Side-chain swaps in a nanobody against phosphatidylcholine transfer protein

The target was phosphatidylcholine transfer protein: MELAAGGFSEEQFWEACAELQQPALAGADWQLLVETSGISIYRLLDKKTGLYEYKVFGVLEDCSPTLLADVYMDSDYRKQWDQYVKELYEQECNGETVVYWEVKYPFPMSNRDYVYLRQRRDLDMEGRKIHVILARSTSMPQLGERSGVIRVKQYKQSLAIESDGKKGSKVFMYYFDNPGGQIPSWLINWAAKNGVPNFLKDMARACQNYLKKT

The starting nanobody, numbered sequentially rather than by an antibody scheme, was: QVQLQESGGGLVQPGGSLRLSCAASGFTSSSSILSWVRQAPGEGREWVSYILDGGKYTYYADSVKGRFTIARDNVKNTLYLLMDSLKSDDTAVYYCARLYLVRYDGPGVIFHAVWGQGTQVTVSS

Here is the predicted structure of the unmutated complex.
Amino acid sequence: MELAAGGFSEEQFWEACAELQQPALAGADWQLLVETSGISIYRLLDKKTGLYEYKVFGVLEDCSPTLLADVYMDSDYRKQWDQYVKELYEQECNGETVVYWEVKYPFPMSNRDYVYLRQRRDLDMEGRKIHVILARSTSMPQLGERSGVIRVKQYKQSLAIESDGKKGSKVFMYYFDNPGGQIPSWLINWAAKNGVPNFLKDMARACQNYLKKT
Amino acid sequence: QVQLQESGGGLVQPGGSLRLSCAASGFTSSSSILSWVRQAPGEGREWVSYILDGGKYTYYADSVKGRFTIARDNVKNTLYLLMDSLKSDDTAVYYCARLYLVRYDGPGVIFHAVWGQGTQVTVSS
């Protein structure tokens, strides 16, 4: 139920949790894109944009669920290691966290910025401890568009994390992003295919560095 | 650390041909895109052509399809753009670029580019 100004419903959190046990791939044309080394990636064509939605299922060994969720949520840490952050901050609005994030793009591409709601809940589902993070684009008049920066209006991400039964994490991710501008859709689609495995690698590396303090 | 260096530009008449070269030092992985980008005077940059997977796949902008050919020499680590049937509209500074995906986590699909310094192509009678 989305009664708060642009918030997330209980159903949305529950749906993300369910993907960890039973992927919701039936009833639509989800296509297997990658299946290797404990990572499965599926995509679904968004006919409006010619881009794809992605579902990722994988295991991150040696990164506990709480650590992964904490690292993913830690904006101050993100700014320390992520050289592509131009600007990143959070603010509270009506009990909801709104994130502003400007991402560096290589010249002559314009930078992209994002204004989105992000909410984490740590759920206990019959003894299973699941961390869920939901994010989606929102509109905030106070954070208006700026010349020379492309405002991304179609971004949505879901992340669900639970124990893999060892020292690591079993992960579900949903992702859709329309970066806009003059980037051809085939290039974005190619990049996403190659970049989704990099997400897991980057998060694993970030988790290791978070613990080591070096 | 290592840079891209273009050569082969110059003045050519309409209908003529040129071959641009881009010397790349260092390792080029299959997860990167080698490309040519051009910028006409007073215009934004336009992606002209790409080559992926060590040469297996090539792509061209509609404005140059059938006239330009992208190729690479893996022994010399050199990227080429063979330009035939040149038009005045092709006048631009041509840059080679190595573009690779950096990240697909959190918001955004993030690219990193390494650019050459550019070489001028002028198509004029």
């Amino acid at each position: 139920m989305e009664l708060a100004a642009g918030g997330f419903s209980e159903e949305q959190f529950w749906e993300a949790c369910a993907e960890l046990q039973q992927p919701a791939l039936a009833g639509a044309d989800w296509q297997l894109l990658v299946e290797t080394s404990g990572i499965s990636i599926y995509r679904l064509l968004d006919k409006k944009t010619g881009l794809y939605e992605y579902k990722v299922f994988g295991v991150l060994e040696d990164c506990s669920p709480t650590l992964l969720a904490d690292v993913y949520m830690d904006s101050d840490y993100r700014k320390q290691w992520d050289q592509y952050v131009k600007e990143l901050y959070e603010q509270e609005c009506n009990g909801e966290t709104v994130v502003y994030w400007e991402v560096k793009y290589p010249f002559p591409m314009s930078n992209r910025d994002y204004v989105y709601l992000r909410q984490r809940r740590d759920l206990d589902m019959e003894g299973r401890k699941i961390h869920v993070i939901l994010a989606r684009s929102t509109s905030m008049p106070q954070l208006g568009e700026r010349s020379g920066v492309i405002r991304v209006k179609q971004y949505k991400q879901s992340l669900a994390i639970e124990s893999d039964g060892k020292k690591g994490s079993k992960v579900f991710m949903y992702y859709f992003d329309n970066p806009g501008g003059q980037i051809p859709s085939w290039l974005i689609n190619w990049a996403a295919k190659n970049g989704v495995p990099n997400f897991l690698k980057d998060m694993a590396r970030a988790c290791q560095n978070y613990l080591k303090k070096t | 650390q290592v840079q891209l260096q273009e050569s082969g530009g110059g003045l050519v008449q309409p209908g003529g041909s040129l071959r641009l070269s881009c010397a790349a030092s260092g390792f080029t992985s299959s997860s990167s895109i080698l490309s040519w980008v051009r910028q006409a005077p007073g215009e934004g940059r336009e992606w002209v052509s790409y080559i992926l997977d060590g040469g297996k796949y090539t792509y061209y902008a509609d404005s140059v399809k059938g006239r330009f050919t992208i190729a690479r020499d893996n022994v010399k680590n050199t990227l080429y753009l063979l330009m035939d049937s040149l038009k005045s509209d092709d006048t631009a500074v041509y840059y080679c670029a190595r573009l690779y995906l950096v990240r697909y986590d959190g918001p955004g699909v993030i690219f990193h580019a390494v650019w050459g310094q550019g070489t001028q192509v002028t198509v004029s009678s």

All structures, and all judgments of whether a swap strengthened, weakened or preserved binding, were computed rather than measured.

The first variant combined R103Y and D105N in the nanobody's CDR3 loop. R103 had formed a salt bridge with target D82, despite lying near target R78, while D105 had paired with that arginine and touched target F199. Relative to the starting design, the variant was predicted to bind worse. It gave no reliable pose, but neutralizing both residues probably sacrificed useful charge pairing.

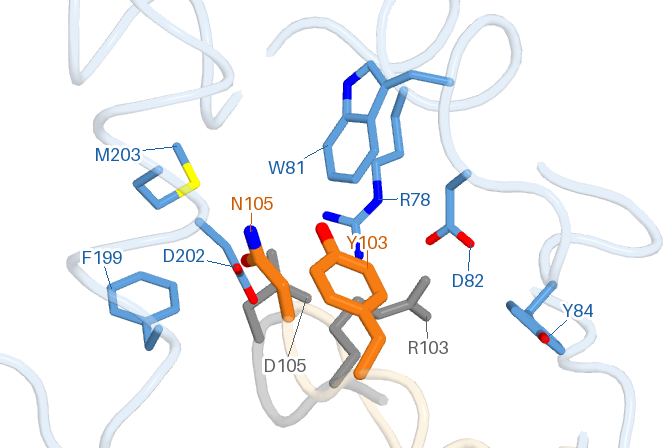
R103Y and D105N near target R78, D82 and F199, with old side chains gray, new ones orange and target residues blue. Throughout, dashed lines are the polar contacts of just the one model drawn; the discussion ignores those that don't recur across predictions.

With the starting design still the current lead, R103S was paired with G106E. R103 had bridged to target D82, and G106 had grazed target Y155, Q157 and Y175. In terms of predicted binding, this was a step backward. The model could not place the variant confidently; the lost salt bridge or a charge forced among aromatic rings could have been responsible.

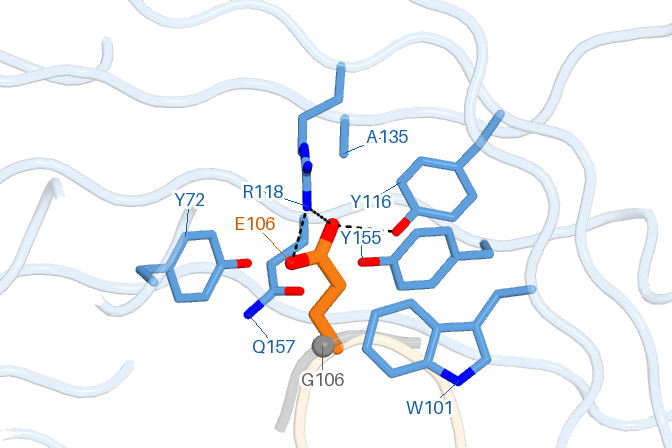
G106E among target W101, Y116, Y155 and Q157.

L101M and P107V changed two nonpolar CDR3 residues. L101 had rested against target A191, N194 and G195, and P107 against target W101, Y114, Y116 and Y155. Introducing them was expected to lower binding. No dependable structure emerged. Branched valine may have fitted the aromatic cluster poorly, or flexible methionine may have packed less well than leucine.

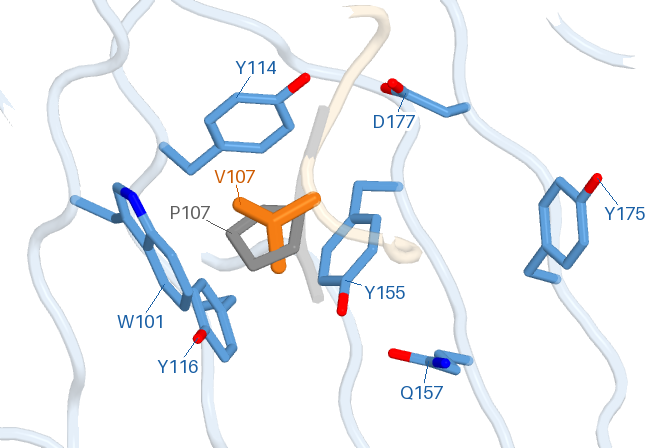
P107V beside target W101, Y114, Y116 and Y155.

Next came L52D in CDR2 and F111S in CDR3. L52 had touched target W190, and F111 target P106 and A191. Compared with the current lead, modelled binding was weaker. The new contacts were uncertain, but both swaps put small polar groups where hydrophobic ones had covered nonpolar surface, a plausible cost.

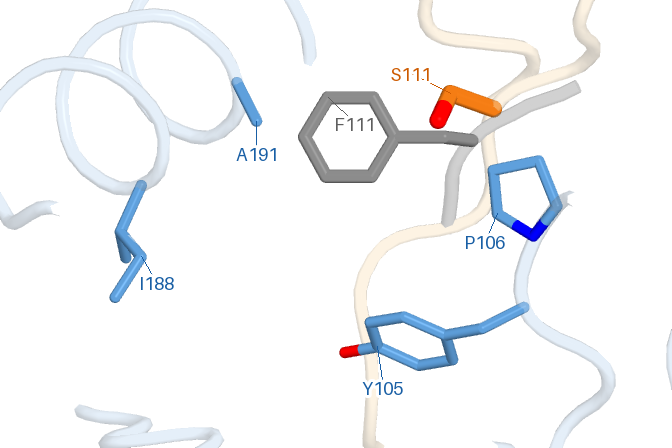
F111S near target P106 and A191.

G108Y was tried with F111L. The backbone of G108 had hydrogen-bonded to target Y114, Y175 and D177, while F111 had leaned on target P106 and A191. For predicted binding, the pair was a setback. The pose was unresolved, though tyrosine may have been too bulky for a spot where the backbone ran so close to the target.

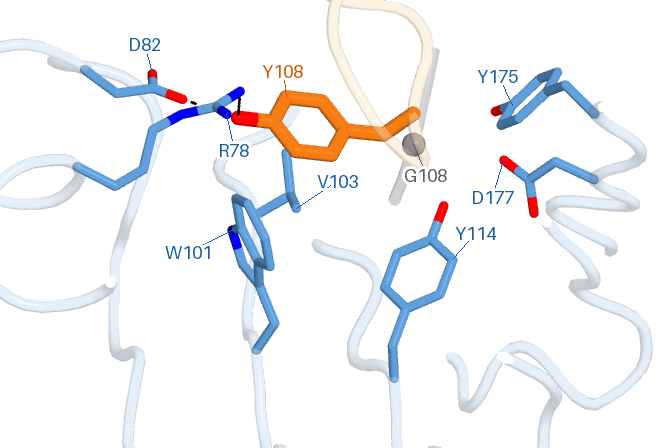
G108Y among target Y114, Y175 and D177.

G106R and F111V replaced the glycine skimming target Y155, Q157 and Y175 and the ring lying against target P106 and A191. Making these swaps lowered computed binding and left no trustworthy pose. Arginine may have crowded the site, or valine may have been too short to replace the ring.

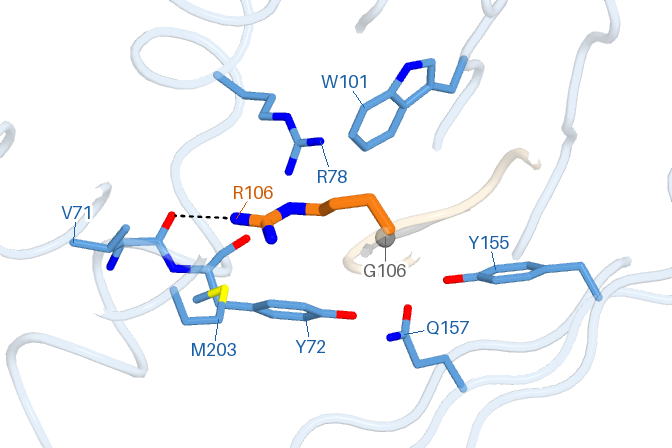
G106R near target R78, Y155 and Q157.

Another variant carried S32Y in CDR1 and Y57N in CDR2. S32 had only brushed target W190, and Y57 had made no consistent contact. Relative to the current lead, it was predicted to bind better, and both swaps were carried forward. Y32 still only brushed W190, but N57 now lay against target W186. Hydrogen bonds from binder G108 to target D177 and from binder W115 to target F107 disappeared. The shorter asparagine may have settled more easily beside the tryptophan, although neither swap was tested alone.

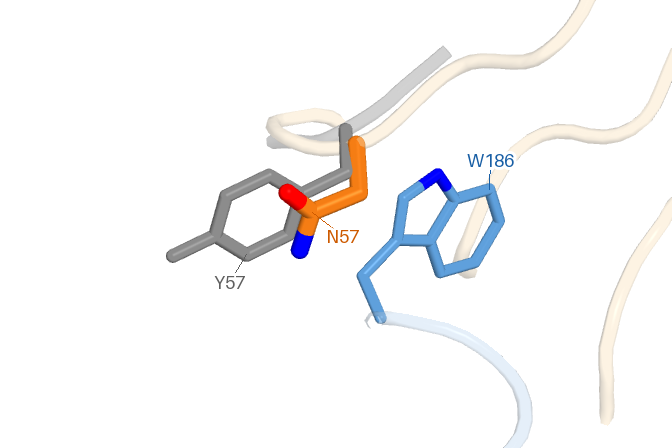
Y57N beside target W186, with the old binder laid onto the new pose.

On this new lead, V102F was combined with G108R. V102 had contacted target Y84, and the G108 backbone had bonded to target Y114. In predicted binding, this was a long step backward. No convincing pose was found, but both swaps added bulk, and arginine probably demanded room that glycine had not needed.

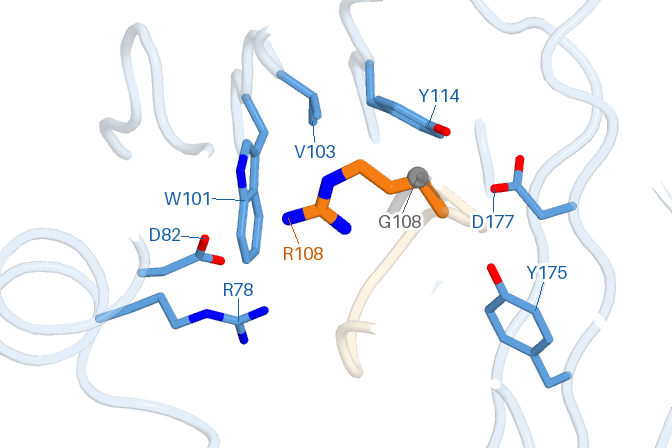
G108R among target V103, Y114, Y175 and D177.

I33M and D105E followed. I33, in CDR1, had nestled against target L187 and W190, while D105 had paired with target R78 and touched target F199 and D202. Introducing them was expected to lower binding sharply. The complex could not be modelled reliably. Glutamate kept the charge, so its extra length or the loss of isoleucine's branched shape may have mattered.

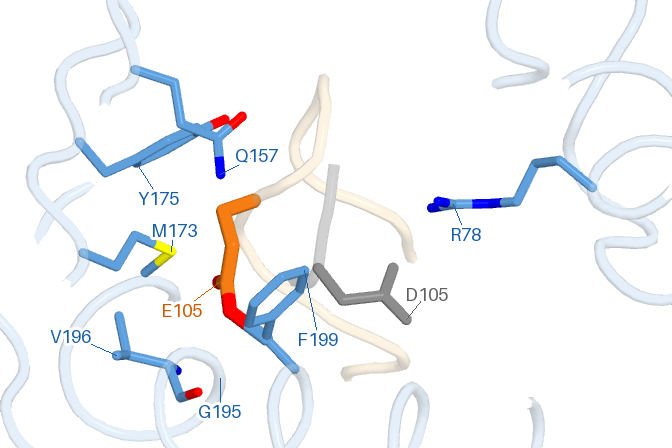
D105E near target R78, Q157 and F199.

Y59N and G108V altered a CDR2 tyrosine resting on target P184 and the glycine bonded to target Y114. Against the current lead, the variant was predicted to bind far worse. Its placement was uncertain, leaving crowding by valine and lost ring packing as possible explanations.

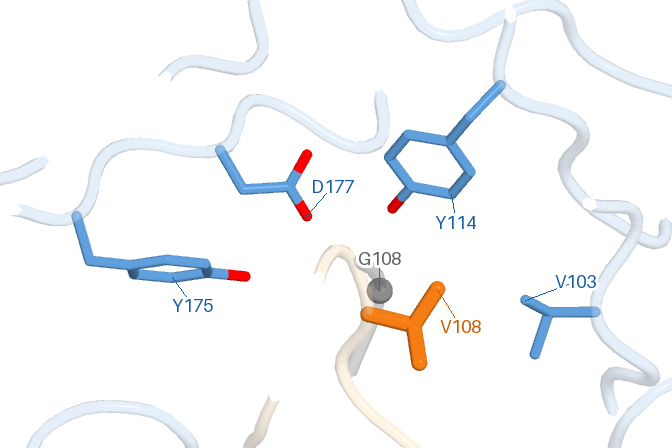
G108V beside target V103, Y114, Y175 and D177.

Y32F was paired with L52Y. Y32 had grazed target W190, and L52 had sat against target W186 and W190. In terms of modelled binding, the design lost ground. Both new residues kept those partners, and binder V109 and F111 gained contacts with target D177 and M109, respectively. However, binder Y50 parted from target M109, and binder N57 and T58 lost their hold on target W186. The larger ring at 52 may have displaced its CDR2 neighbours.

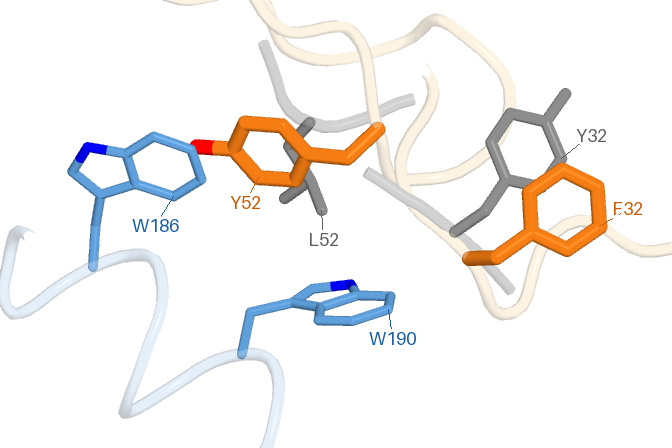
L52Y and Y32F beside target W186 and W190.

G108A and V109S changed adjacent residues whose backbones had bonded to target Y114 and Y105, respectively. Introducing the pair greatly reduced predicted binding, and no firm pose remained. Even a methyl group may have been too much at 108, or serine may have been too polar at 109.

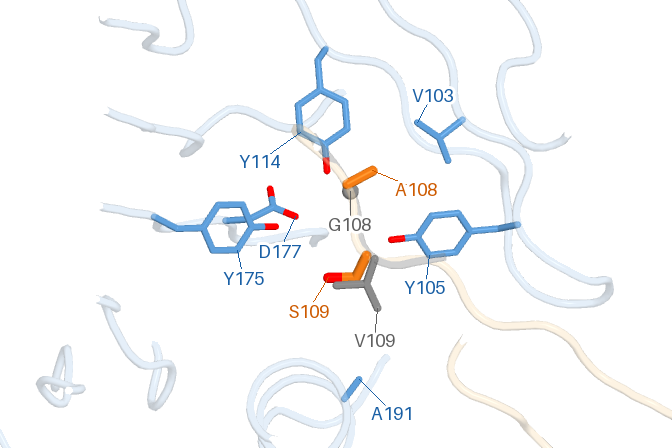
G108A and V109S near target Y105, Y114 and A191.

L52W and R103F put aromatic rings in place of the leucine against target W186 and W190 and the arginine paired with target D82. Relative to the current lead, computed binding was much weaker. The contacts could not be read with confidence, but bulk at 52 or the missing salt bridge could have contributed.

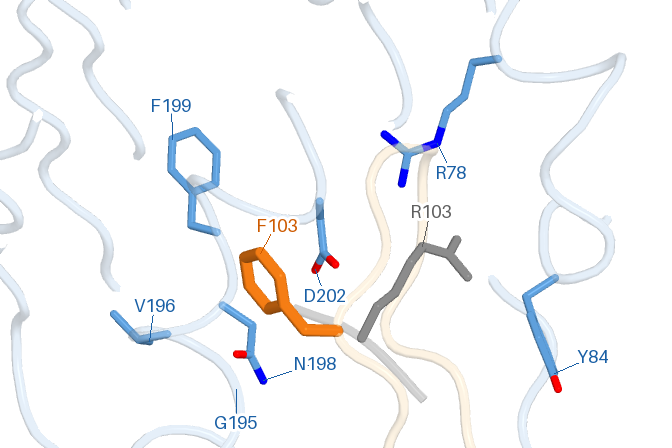
R103F near target R78, F199 and D202, with the variant laid onto the earlier design's pose.

I33L came with G108I. I33 had touched target L187 and W190, and G108 had bonded to target Y114. For predicted binding, this was a large setback, again without a reliable structure. Every variant replacing G108 had fared poorly, suggesting a need for glycine's size or flexibility, though each had carried a second swap.

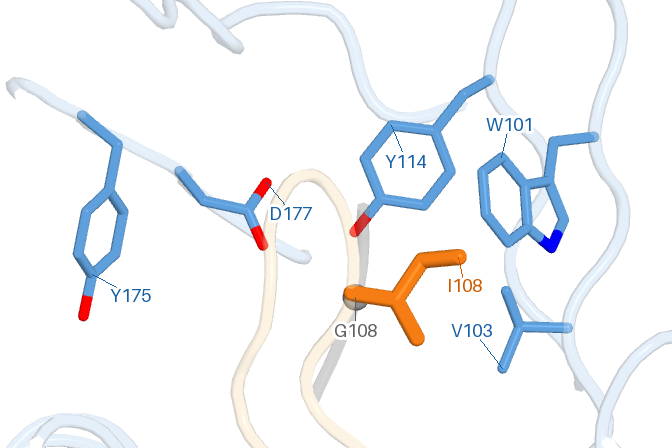
G108I among target W101, V103, Y114 and Y175.

Y32H and I33M both lay in CDR1, where Y32 had skimmed target W190 and I33 had pressed against target L187 and W190. Together they were expected to lower binding substantially. The new residues kept the same partners. Binder G108 regained its bond to target D177, while binder T58 lost its bond to target W186. These modest shifts did not explain so large a drop.

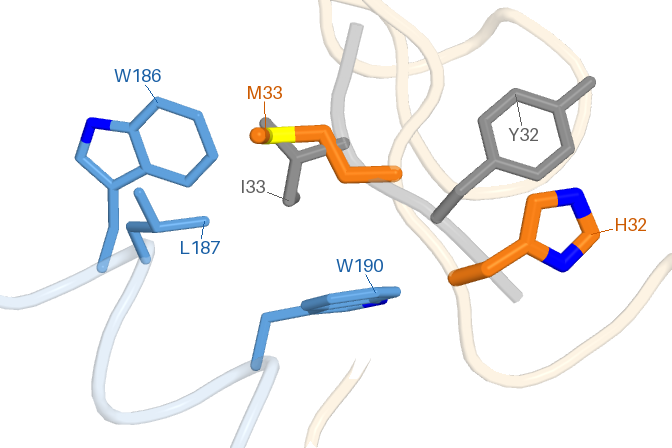
Y32H and I33M near target W186, L187 and W190.

Y59N and R103F were then combined, replacing the ring on target P184 and the charge paired with target D82. Compared with the current lead, the variant was predicted to bind far worse. No settled pose emerged, and losing either interaction could have been costly.

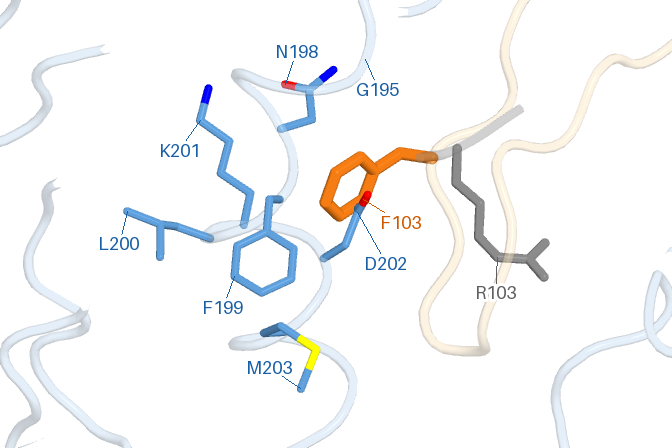
R103F near target N198, F199 and D202, with the variant overlaid on the earlier design's pose.

Y32V and R103E changed the tyrosine at the edge of target W190 and the arginine bridging to target D82. In modelled binding, this was a major step backward. Although the pose was unreliable, glutamate would probably have been repelled by target D82 and D202. Every variant lacking the positive charge at 103 had fallen behind.

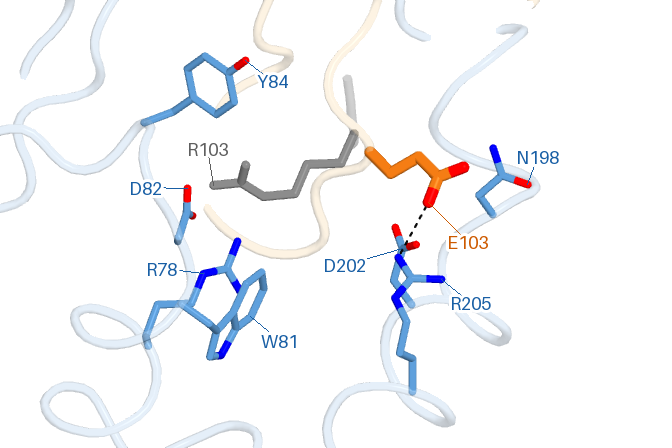
R103E among target R78, D82, D202 and R205.

P107A was paired with V109I. P107 had lain against target W101, Y114, Y116 and Y155, and the V109 backbone had bonded to target Y105. Introducing them was predicted to raise binding greatly, and the variant became the current lead. A107 stayed against target Y114 and Y155 and gained a backbone hydrogen bond to Y114, while binder G108 lost its own. I109 kept the bond to target Y105 and reached target I188 and A191, the latter no longer touched by binder F111. Binder L99 also met target P106, and binder R103 met target N198 and F199. Alanine may have freed the backbone to bond without the bulk of the valine tried earlier, and isoleucine's extra carbon may have filled nonpolar space. Their contributions could not be separated.

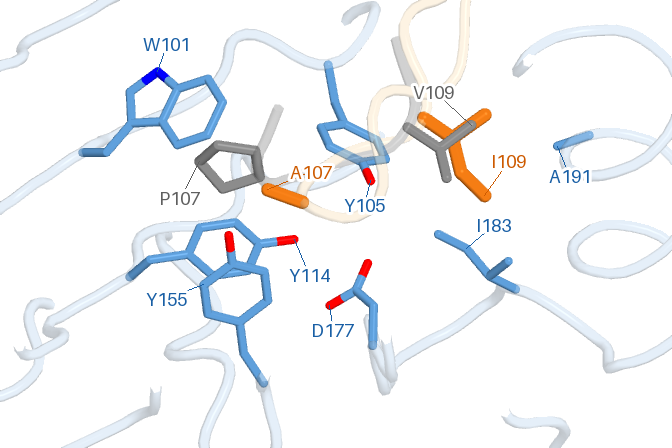
P107A and V109I among target Y105, Y114, Y155 and A191.

The best design overall carried S32Y, Y57N, P107A and V109I. It was predicted to bind far better than the start, with moderate confidence in its modelled interface.

Its sequence was: QVQLQESGGGLVQPGGSLRLSCAASGFTSSSYILSWVRQAPGEGREWVSYILDGGKNTYYADSVKGRFTIARDNVKNTLYLLMDSLKSDDTAVYYCARLYLVRYDGAGIIFHAVWGQGTQVTVSS

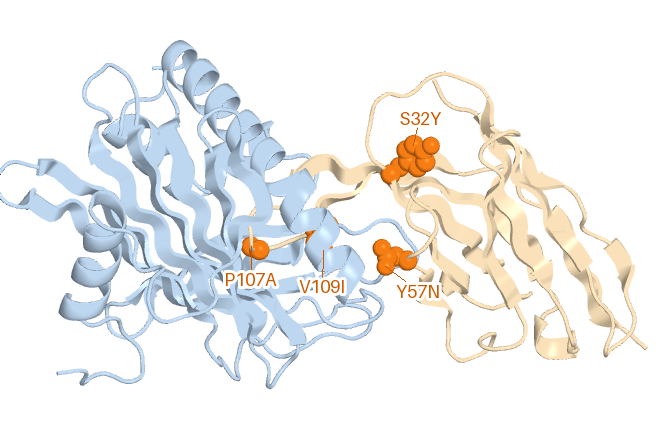
The final complex, with the target pale blue, the binder pale orange and side chains that differ from the start as orange spheres.

For this target, the predictions favored a CDR3 that combined matched charges with a compact turn. Binder R103 paired with target D82 and D202, and binder D105 with target R78. Small residues, G106, A107 and G108, suited the stretch beside the target's aromatic strands, followed by hydrophobic I109 against target I188 and A191. Binder L101 and F111 added nonpolar packing, and binder Y104, never varied, lay against a target helix and bonded to target D177.

Outside that loop, the predictions favored aliphatic I33 and L52, with compact N57, around target W186, L187 and W190. The unvaried framework residues R45, W47 and W115 covered the target loop from F107 to M109. Since all swaps came in pairs, the cautions remain inferences: the models disfavored variants with a side chain at binder position 108, a long charged residue at 106, no positive charge at 103, or replacements for I33, L52, D105 or F111.